A binder for this site on the pre-mRNA-splicing factor CWC22 homolog has to satisfy two kinds of chemistry at once. The largely helical surface sets nonpolar side chains among arginines and glutamates, so covering the first risks stripping water from the others. The candidate is a nanobody of 126 residues. All structures and binding effects described here are predicted by computation, and none has been measured in a laboratory.

The target sequence is: GLLCRSVIQAQAASPTFTHVYAGLVSVINTKFPQIGELMMRRLVIQFRRGFKRNDKALCLSTTRFLAHLVNQQVAHEVIALEILTLLLENPTDDSVEVSIGFLKESGQKLTEVSPRGINAIFERLRNILHEGMIDKRVQYMIEVMFAVRKDGFK

The starting nanobody is: EVQLVESGGGLVQAGDSLRLSCTASGRLSSNYAMAWFRQAPGKEREFVSVINMLFETTDYADSVRGRFSISADSAKNTVYLQMNSLKPEDTAVYYCAVMQNYSRDKRYSESNYDHWGQGTQVTVSS

Predicted complex (target, then binder):
């Protein structure tokens, strides 16, 4: 409990080091898989809290960490797909922006392990563009993400 | 080695309520779901409701939407089905099921569920 809470707090305070914290969790997970499980569960709880409260910063920090846990196979990729689906099913400027940030971190891995799943996510993004109900800045972010996908998530 | 124990079935009158529960034990993935299916005499097993045990998102068959409510105590690996405004058409054996590594596109087909309970009878008389 305390270790998981401390690591989550440290990542939130220094998000540029998310890959370092995810690496630490990955090493711990090889020896103590129950700790990796607890970490993932606490992050999902924090994401759900942020999502319900429209707390963009909390959603960004938790999804960034979860993306790295998915990339390192501590968390199963269907968790990433569920997060993206939740963010995009009733889209707002903030929820789309969070999904784009998550895709920047997780998109390469998802393409490798769930090509049908990620394709469905991008079809949803295309529909959101077509509907035109979001701010122009966010529409541009979606267009850029399509280009990032075409370039293999470099 | 995942075991499911259902309870709460019984005989009730039309319009009554009933609450089913199911507890899962054994090795469960971090993103599993629990669902209810039902099978009426002479019919195929059909989807009733599902809850993702991690995200607590839910879904329902159209025939029960608004009358049935699924909920979870994820700390106890337990799912509940609150059945209100019961009709004779709801008479069936109700089965609890687990999907390891939940996927939304697999919700409705019994073939996508990895583990099943023995079922509990719900009978609704008019």
């Amino acid at each position: 409990g305390l270790l998981c809470r401390s690591v989550i707090q440290a990542q939130a305070a220094s998000p540029t080091f998310t890959h370092v914290y995810a690496g630490l969790v990955s090493v711990i997970n090889t020896k103590f898989p129950q700790i990796g499980e607890l970490m993932m569960r606490r992050l999902v709880i924090q994401f759900r809290r942020g999502f319900k409260r429209n707390d963009k910063a909390l959603c960004l920090s938790t999804t960034r960490f979860l993306a790295h846990l998915v990339n390192q196979q501590v968390a199963h990729e269907v968790i990433a797909l569920e997060i993206l689906t939740l963010l995009l099913e009733n889209p707002t400027d903030d929820s789309v922006e969070v999904s784009i940030g998550f895709l920047k971190e997780s998109g390469q891995k998802l393409t490798e392990v769930s090509p049908r799943g990620i394709n469905a996510i991008f079809e949803r993004l295309r529909n959101i563009l077509h509907e035109g109900m979001i701010d122009k800045r966010v529409q541009y972010m979606i267009e850029v993400m399509f280009a990032v996908r075409k370039d293999g998530f470099k | 080695e995942v075991q499911l124990v259902e309870s709460g079935g019984g005989l009730v009158q039309a319009g009554d309520s009933l609450r089913l529960s199911c507890t899962a034990s054994g090795r469960l993935s971090s993103n599993y779901a629990m669902a209810w299916f039902r099978q009426a005499p002479g019919k195929e097993r059909e989807f009733v409701s599902v809850i993702n045990m991690l995200f607590e998102t839910t879904d329902y068959a159209d025939s029960v939407r608004g009358r049935f409510s699924i909920s979870a105590d994820s700390a106890k690996n337990t799912v509940y089905l609150q059945m209100n405004s019961l009709k004779p058409e709801d008479t069936a054996v109700y089965y609890c099921a687990v999907m390891q590594n939940y996927s939304r596109d697999k919700r409705y087909s019994e073939s996508n569920y990895d583990h099943w309970g023995q079922g509990t009878q719900v009978t609704v008389s008019s």

Numbering runs sequentially along each chain and follows no antibody scheme. In the starting model, the binder's CDR2 lays Leu54 against target Met40, Arg41, Val44 and Ile79, and Phe55 against Val44, Ile79, Glu82, Ile83 and Leu86. CDR1 contributes Asn31, and CDR3 contributes Asn101 and Arg104. This design is the first incumbent, the best so far, from which each variant is made and against which it is judged.

Predicted engagement of the target wanes in the T57S/R104K variant. Ser57 in CDR2 keeps threonine's hydrogen bond to target Glu82 but, lacking the methyl group, loses Leu86. Arg104 forms salt bridges with target Glu82 and Glu89 and rests on Thr85, whereas lysine retains only Glu89. Both edits look conservative, yet each gives up contact.

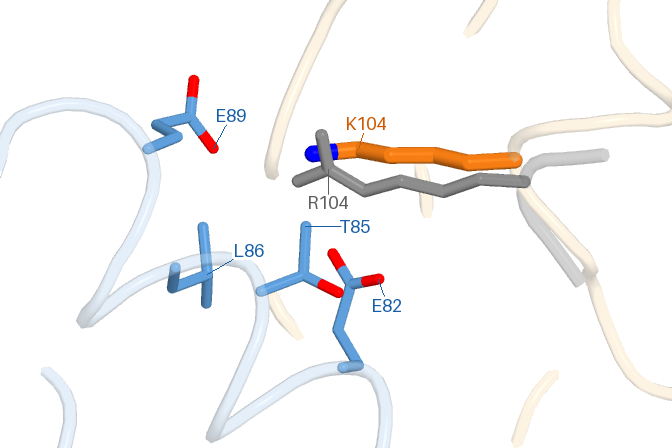
R104K beside target Glu82, Thr85, Leu86 and Glu89, with the old side chain gray, the new one orange and target residues blue. The close-ups each come from a single predicted structure, whose polar contacts are dashed; the text goes by what most predictions agree on, which may be fewer bonds.

The S30N/N31K variant should bind less avidly than the incumbent. Asn30 settles against target Glu37 and Met40, which serine only grazes. Position 31, however, trades target Val78 and Ile79 for His76, and binder Asn101 loses its own contact with that histidine. The nonpolar packing surrendered may outweigh the gain.

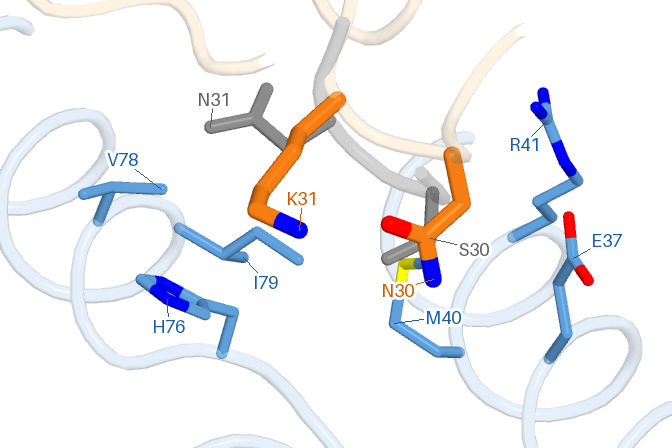
S30N/N31K with target Glu37, Met40, Arg41, His76, Val78 and Ile79.

Evaluated together, N31R/E56R help predicted binding, and this variant becomes the incumbent. Arg31 leaves target Val78 and reaches His76 while holding Ile79. Arg56 still lies against target Arg48, but like charges now replace a salt bridge. Binder Thr57, Asn101 and Arg104 also lose their respective links to Glu82, His76 and Glu89. These contacts do not explain the improvement.

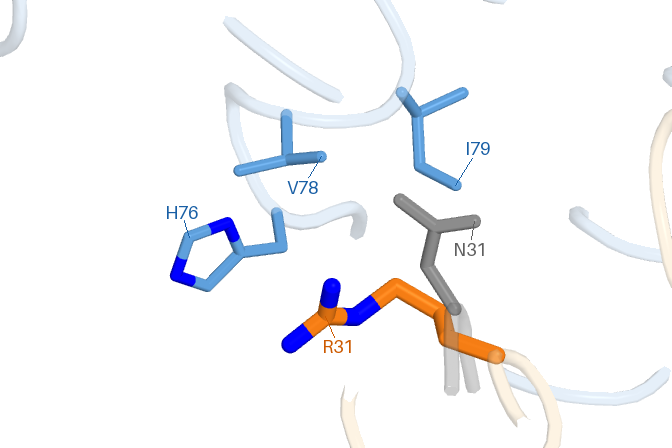
N31R with target His76, Val78 and Ile79.

With R31E/R56Y, modelled engagement falls sharply. Tyr56 keeps the contact with target Arg48 without the repulsion. Glu31 leaves target His76, lies against Val78 and Ile79 and hydrogen-bonds to the Ile79 backbone, but it brings a carboxylate close to Glu82. That meeting of negative charges is a plausible cost.

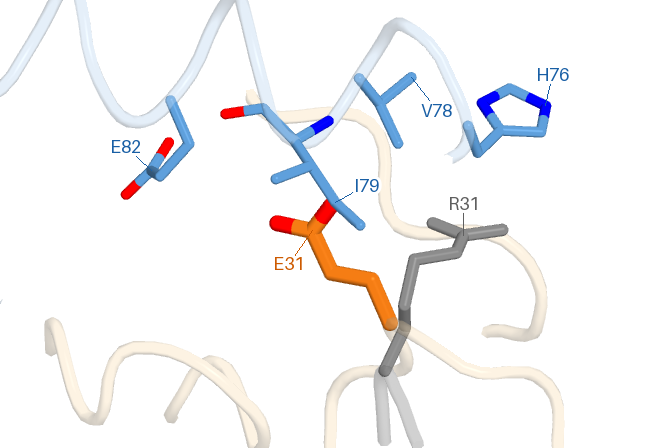
R31E with target His76, Val78, Ile79 and Glu82.

The L54F/T57M variant is expected to bind far less avidly than the incumbent. Leu54 sits among target Met40, Arg41, Val44 and Ile79, while Thr57 at this stage only brushes Glu82 and Leu86. Both replacements are larger and may crowd the interface, but the model yields no reliable placement in which to check.

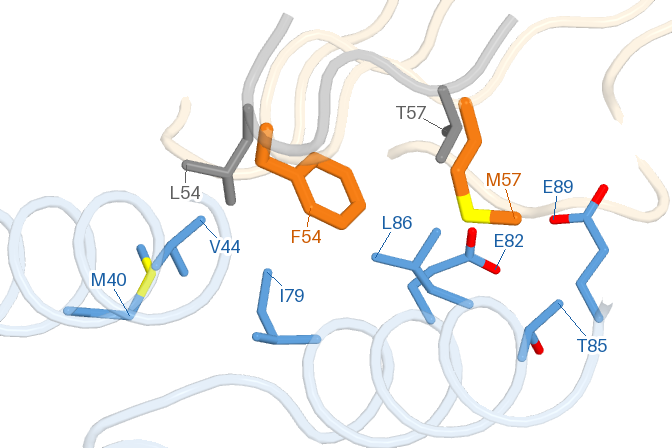
L54F/T57M with target Met40, Val44, Ile79, Glu82, Thr85, Leu86 and Glu89.

The pair L54I/R104F hurts computed binding badly. Phenylalanine cannot reproduce the salt bridge from Arg104 to target Glu82, and isoleucine moves the branch of side chain 54 next to the backbone. Either change could matter, and the new contacts are too uncertain to read.

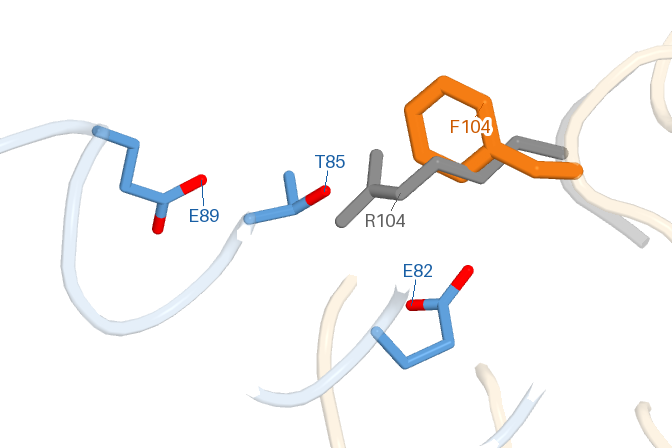
R104F, with the variant laid onto the earlier design's pose, near target Glu82, Thr85 and Glu89.

Engagement by the S30H/Y102K variant is predicted to weaken. His30 gains a contact with target Arg41, where serine merely skims Glu37 and Met40. In CDR3, Lys102 stays at the margin near target Val78, much like the tyrosine it replaces. Binder Asn101 and Arg104 even recover His76 and Glu89, so the contacts leave the decline unexplained.

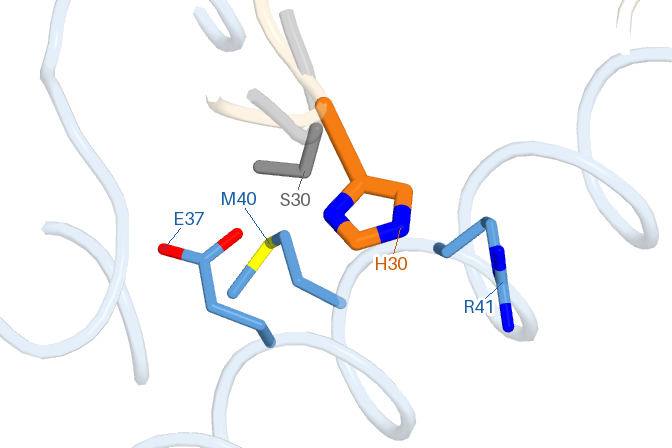
S30H with target Glu37, Met40 and Arg41.

The R31S/R56Y variant should bind more avidly than the incumbent, and both edits are carried forward. Ser31 gives up target His76 but keeps Ile79, and Tyr56 offers Arg48 an uncharged aromatic ring in place of a positive charge. Binder Phe55 now reaches target Phe47 and regains a backbone hydrogen bond to Arg48, while binder Ser30 meets Glu37.

This variant differs from R31E/R56Y only at position 31, so serine is clearly favored over glutamate there, perhaps because it places no negative charge near target Glu82. The gain over the previous incumbent cannot be assigned to either edit alone.

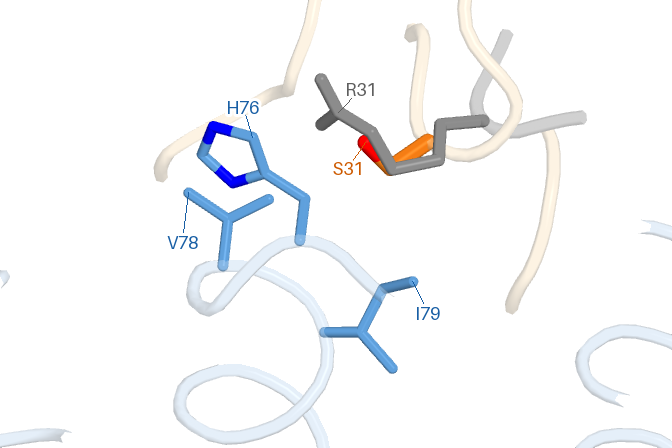
R31S with target His76, Val78 and Ile79.

When L54F/N101S is evaluated, predicted binding suffers greatly. Leu54 covers target Met40, Val44 and Ile79, whereas Phe54 abandons the first two, lies against Ile79 and Glu82, and takes over the backbone hydrogen bond to Arg48 from binder Phe55. Ser101 scarcely reaches target His76, and binder Ser30 and Ser31 lose their packing. Although binder Asn52 gains a hydrogen bond to Glu82, the pattern suggests that CDR2 has slipped out of its seat.

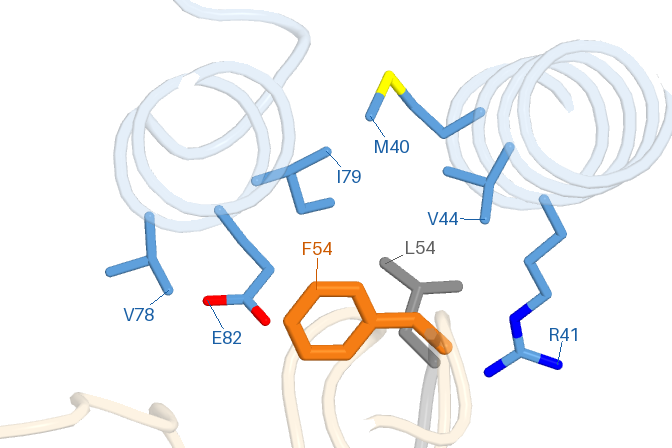
L54F with target Met40, Arg41, Val44, Val78, Ile79 and Glu82.

Computed engagement drops steeply for S31N/L54Y. Both original side chains touch target Ile79, and the variant has no dependable bound arrangement. Since the starting design accommodates Asn31, suspicion falls mainly on Tyr54, which brings a bulky ring and a hydroxyl to a nonpolar patch.

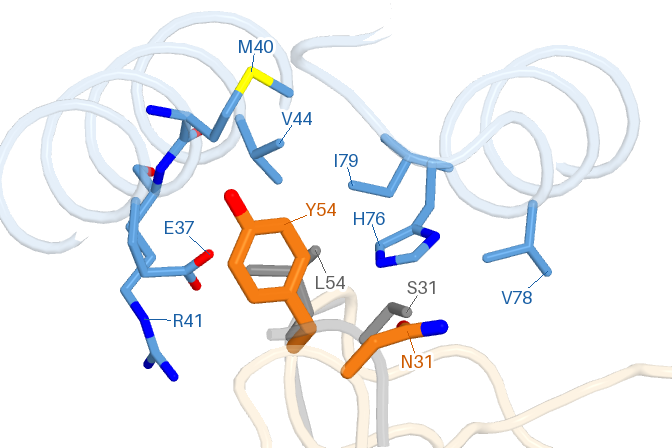
S31N/L54Y with target Glu37, Met40, Arg41, Val44, His76, Val78 and Ile79.

The S31N/R104Y variant is expected to hold the target far less tightly than the incumbent. In the incumbent, Arg104 pairs with target Glu82 and Glu89 and lies along Thr85. A neutral tyrosine cannot supply those salt bridges. Their loss is the likelier cause, though the complex is not modelled with confidence and the edit at 31 may contribute.

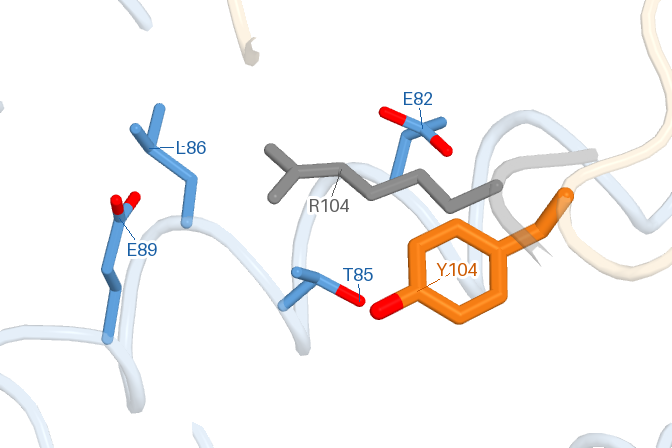
R104Y with target Glu82, Thr85, Leu86 and Glu89.

The edits S30D/T57V severely impair predicted binding. Aspartate adds a negative charge where Ser30 touches target Glu37. Valine keeps the shape of Thr57, which rests on target Leu86, but lacks the hydroxyl that bonds to Glu82. Both are reasonable liabilities, although no trustworthy geometry emerges to confirm them.

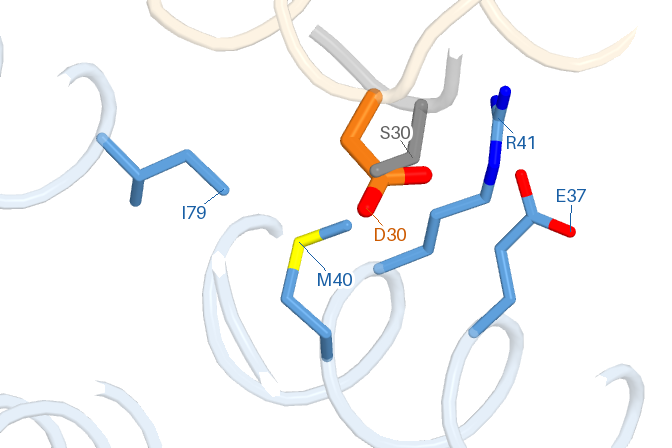
S30D with target Glu37, Met40, Arg41 and Ile79.

Modelled engagement by L54I/R104Q wanes drastically, and the binder's position becomes uncertain. Glutamine can donate hydrogen bonds but offers no charge to target Glu82 and Glu89. Isoleucine matches leucine in size yet presents a different shape to Met40, Val44 and Ile79. The two effects cannot be separated.

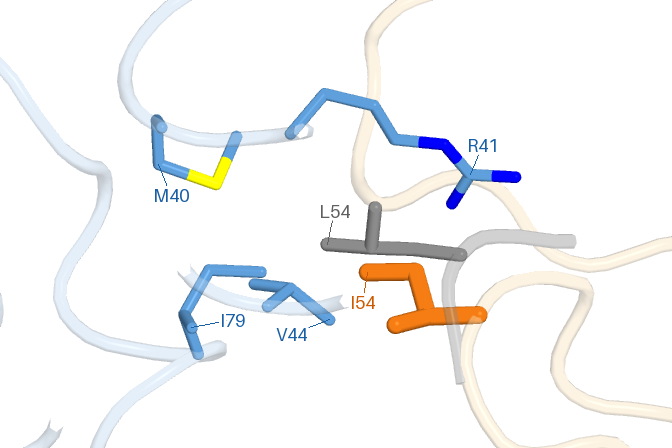
L54I with target Met40, Arg41, Val44 and Ile79.

The S31Y/L54V variant should bind much less avidly than the incumbent. Beside target Ile79, a small serine becomes a large ring, while the shorter valine may fail to span Met40, Val44 and Ile79 as leucine does. Without a credible model of the complex, crowding and underfilling both remain conjectures.

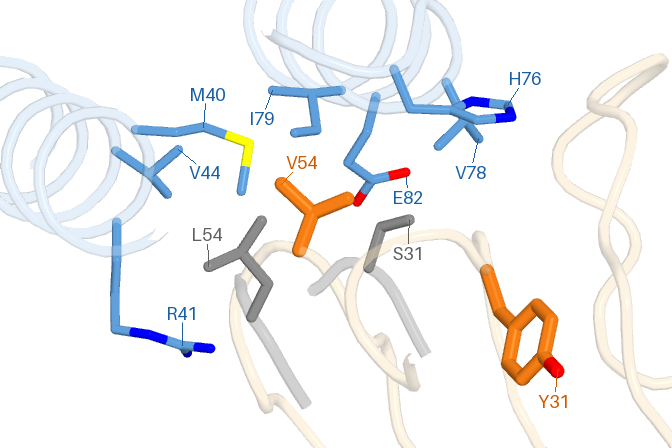
S31Y/L54V with target Met40, Arg41, Val44, His76, Val78, Ile79 and Glu82.

Evaluation of L54F/F55G shows heavy damage to computed binding. The incumbent's Phe55 contacts target Val44, Phe47, Arg48, Ile79, Glu82, Ile83 and Leu86. Glycine removes that side chain and makes the loop more flexible, and no convincing placement is found. Because Phe54 also appears in other poor variants, the cost of losing the ring at 55 is not isolated.

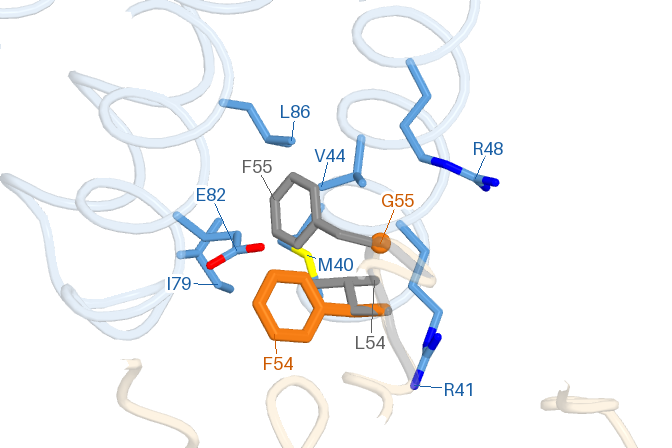
L54F/F55G, with the variant laid onto the earlier design's pose, near target Met40, Arg41, Val44, Arg48, Ile79, Glu82 and Leu86.

The best design overall is the R31S/R56Y variant, which differs from the start by N31S/E56Y. It is predicted to bind far better than the starting nanobody, and its interface is modelled with moderate confidence.

Its sequence is: EVQLVESGGGLVQAGDSLRLSCTASGRLSSSYAMAWFRQAPGKEREFVSVINMLFYTTDYADSVRGRFSISADSAKNTVYLQMNSLKPEDTAVYYCAVMQNYSRDKRYSESNYDHWGQGTQVTVSS

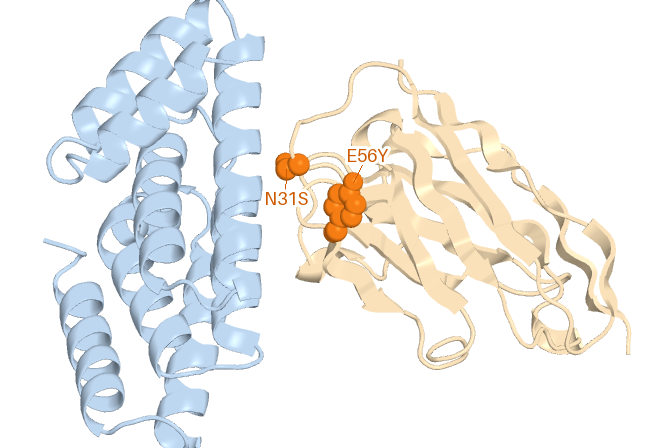
The whole final complex, with the target pale blue, the binder pale orange and the side chains that differ from the start as orange spheres.

The predictions favor a binder whose CDR2 carries a nonpolar center, with Leu54 on target Met40, Val44 and Ile79, and Phe55 extending across Phe47, Ile83 and Leu86. Around it they favor polar partners for the target's acids: the hydroxyl of Thr57 for Glu82, and the guanidinium of Arg104 for Glu82 and Glu89. At the rim, the preferred combination is a small neutral Ser31 on target Ile79 and an aromatic Tyr56 against Arg48, with binder Ser30 and Asn101 kept beside Glu37 and His76.

They disfavor variants that put acids at binder positions 30 or 31, near target glutamates, or that replace Thr57 or Arg104. Every variant that exchanges Leu54 for an aromatic or β-branched residue fares far worse. Since the edits come in pairs, most of these preferences are inferred from recurring patterns and modelled contacts.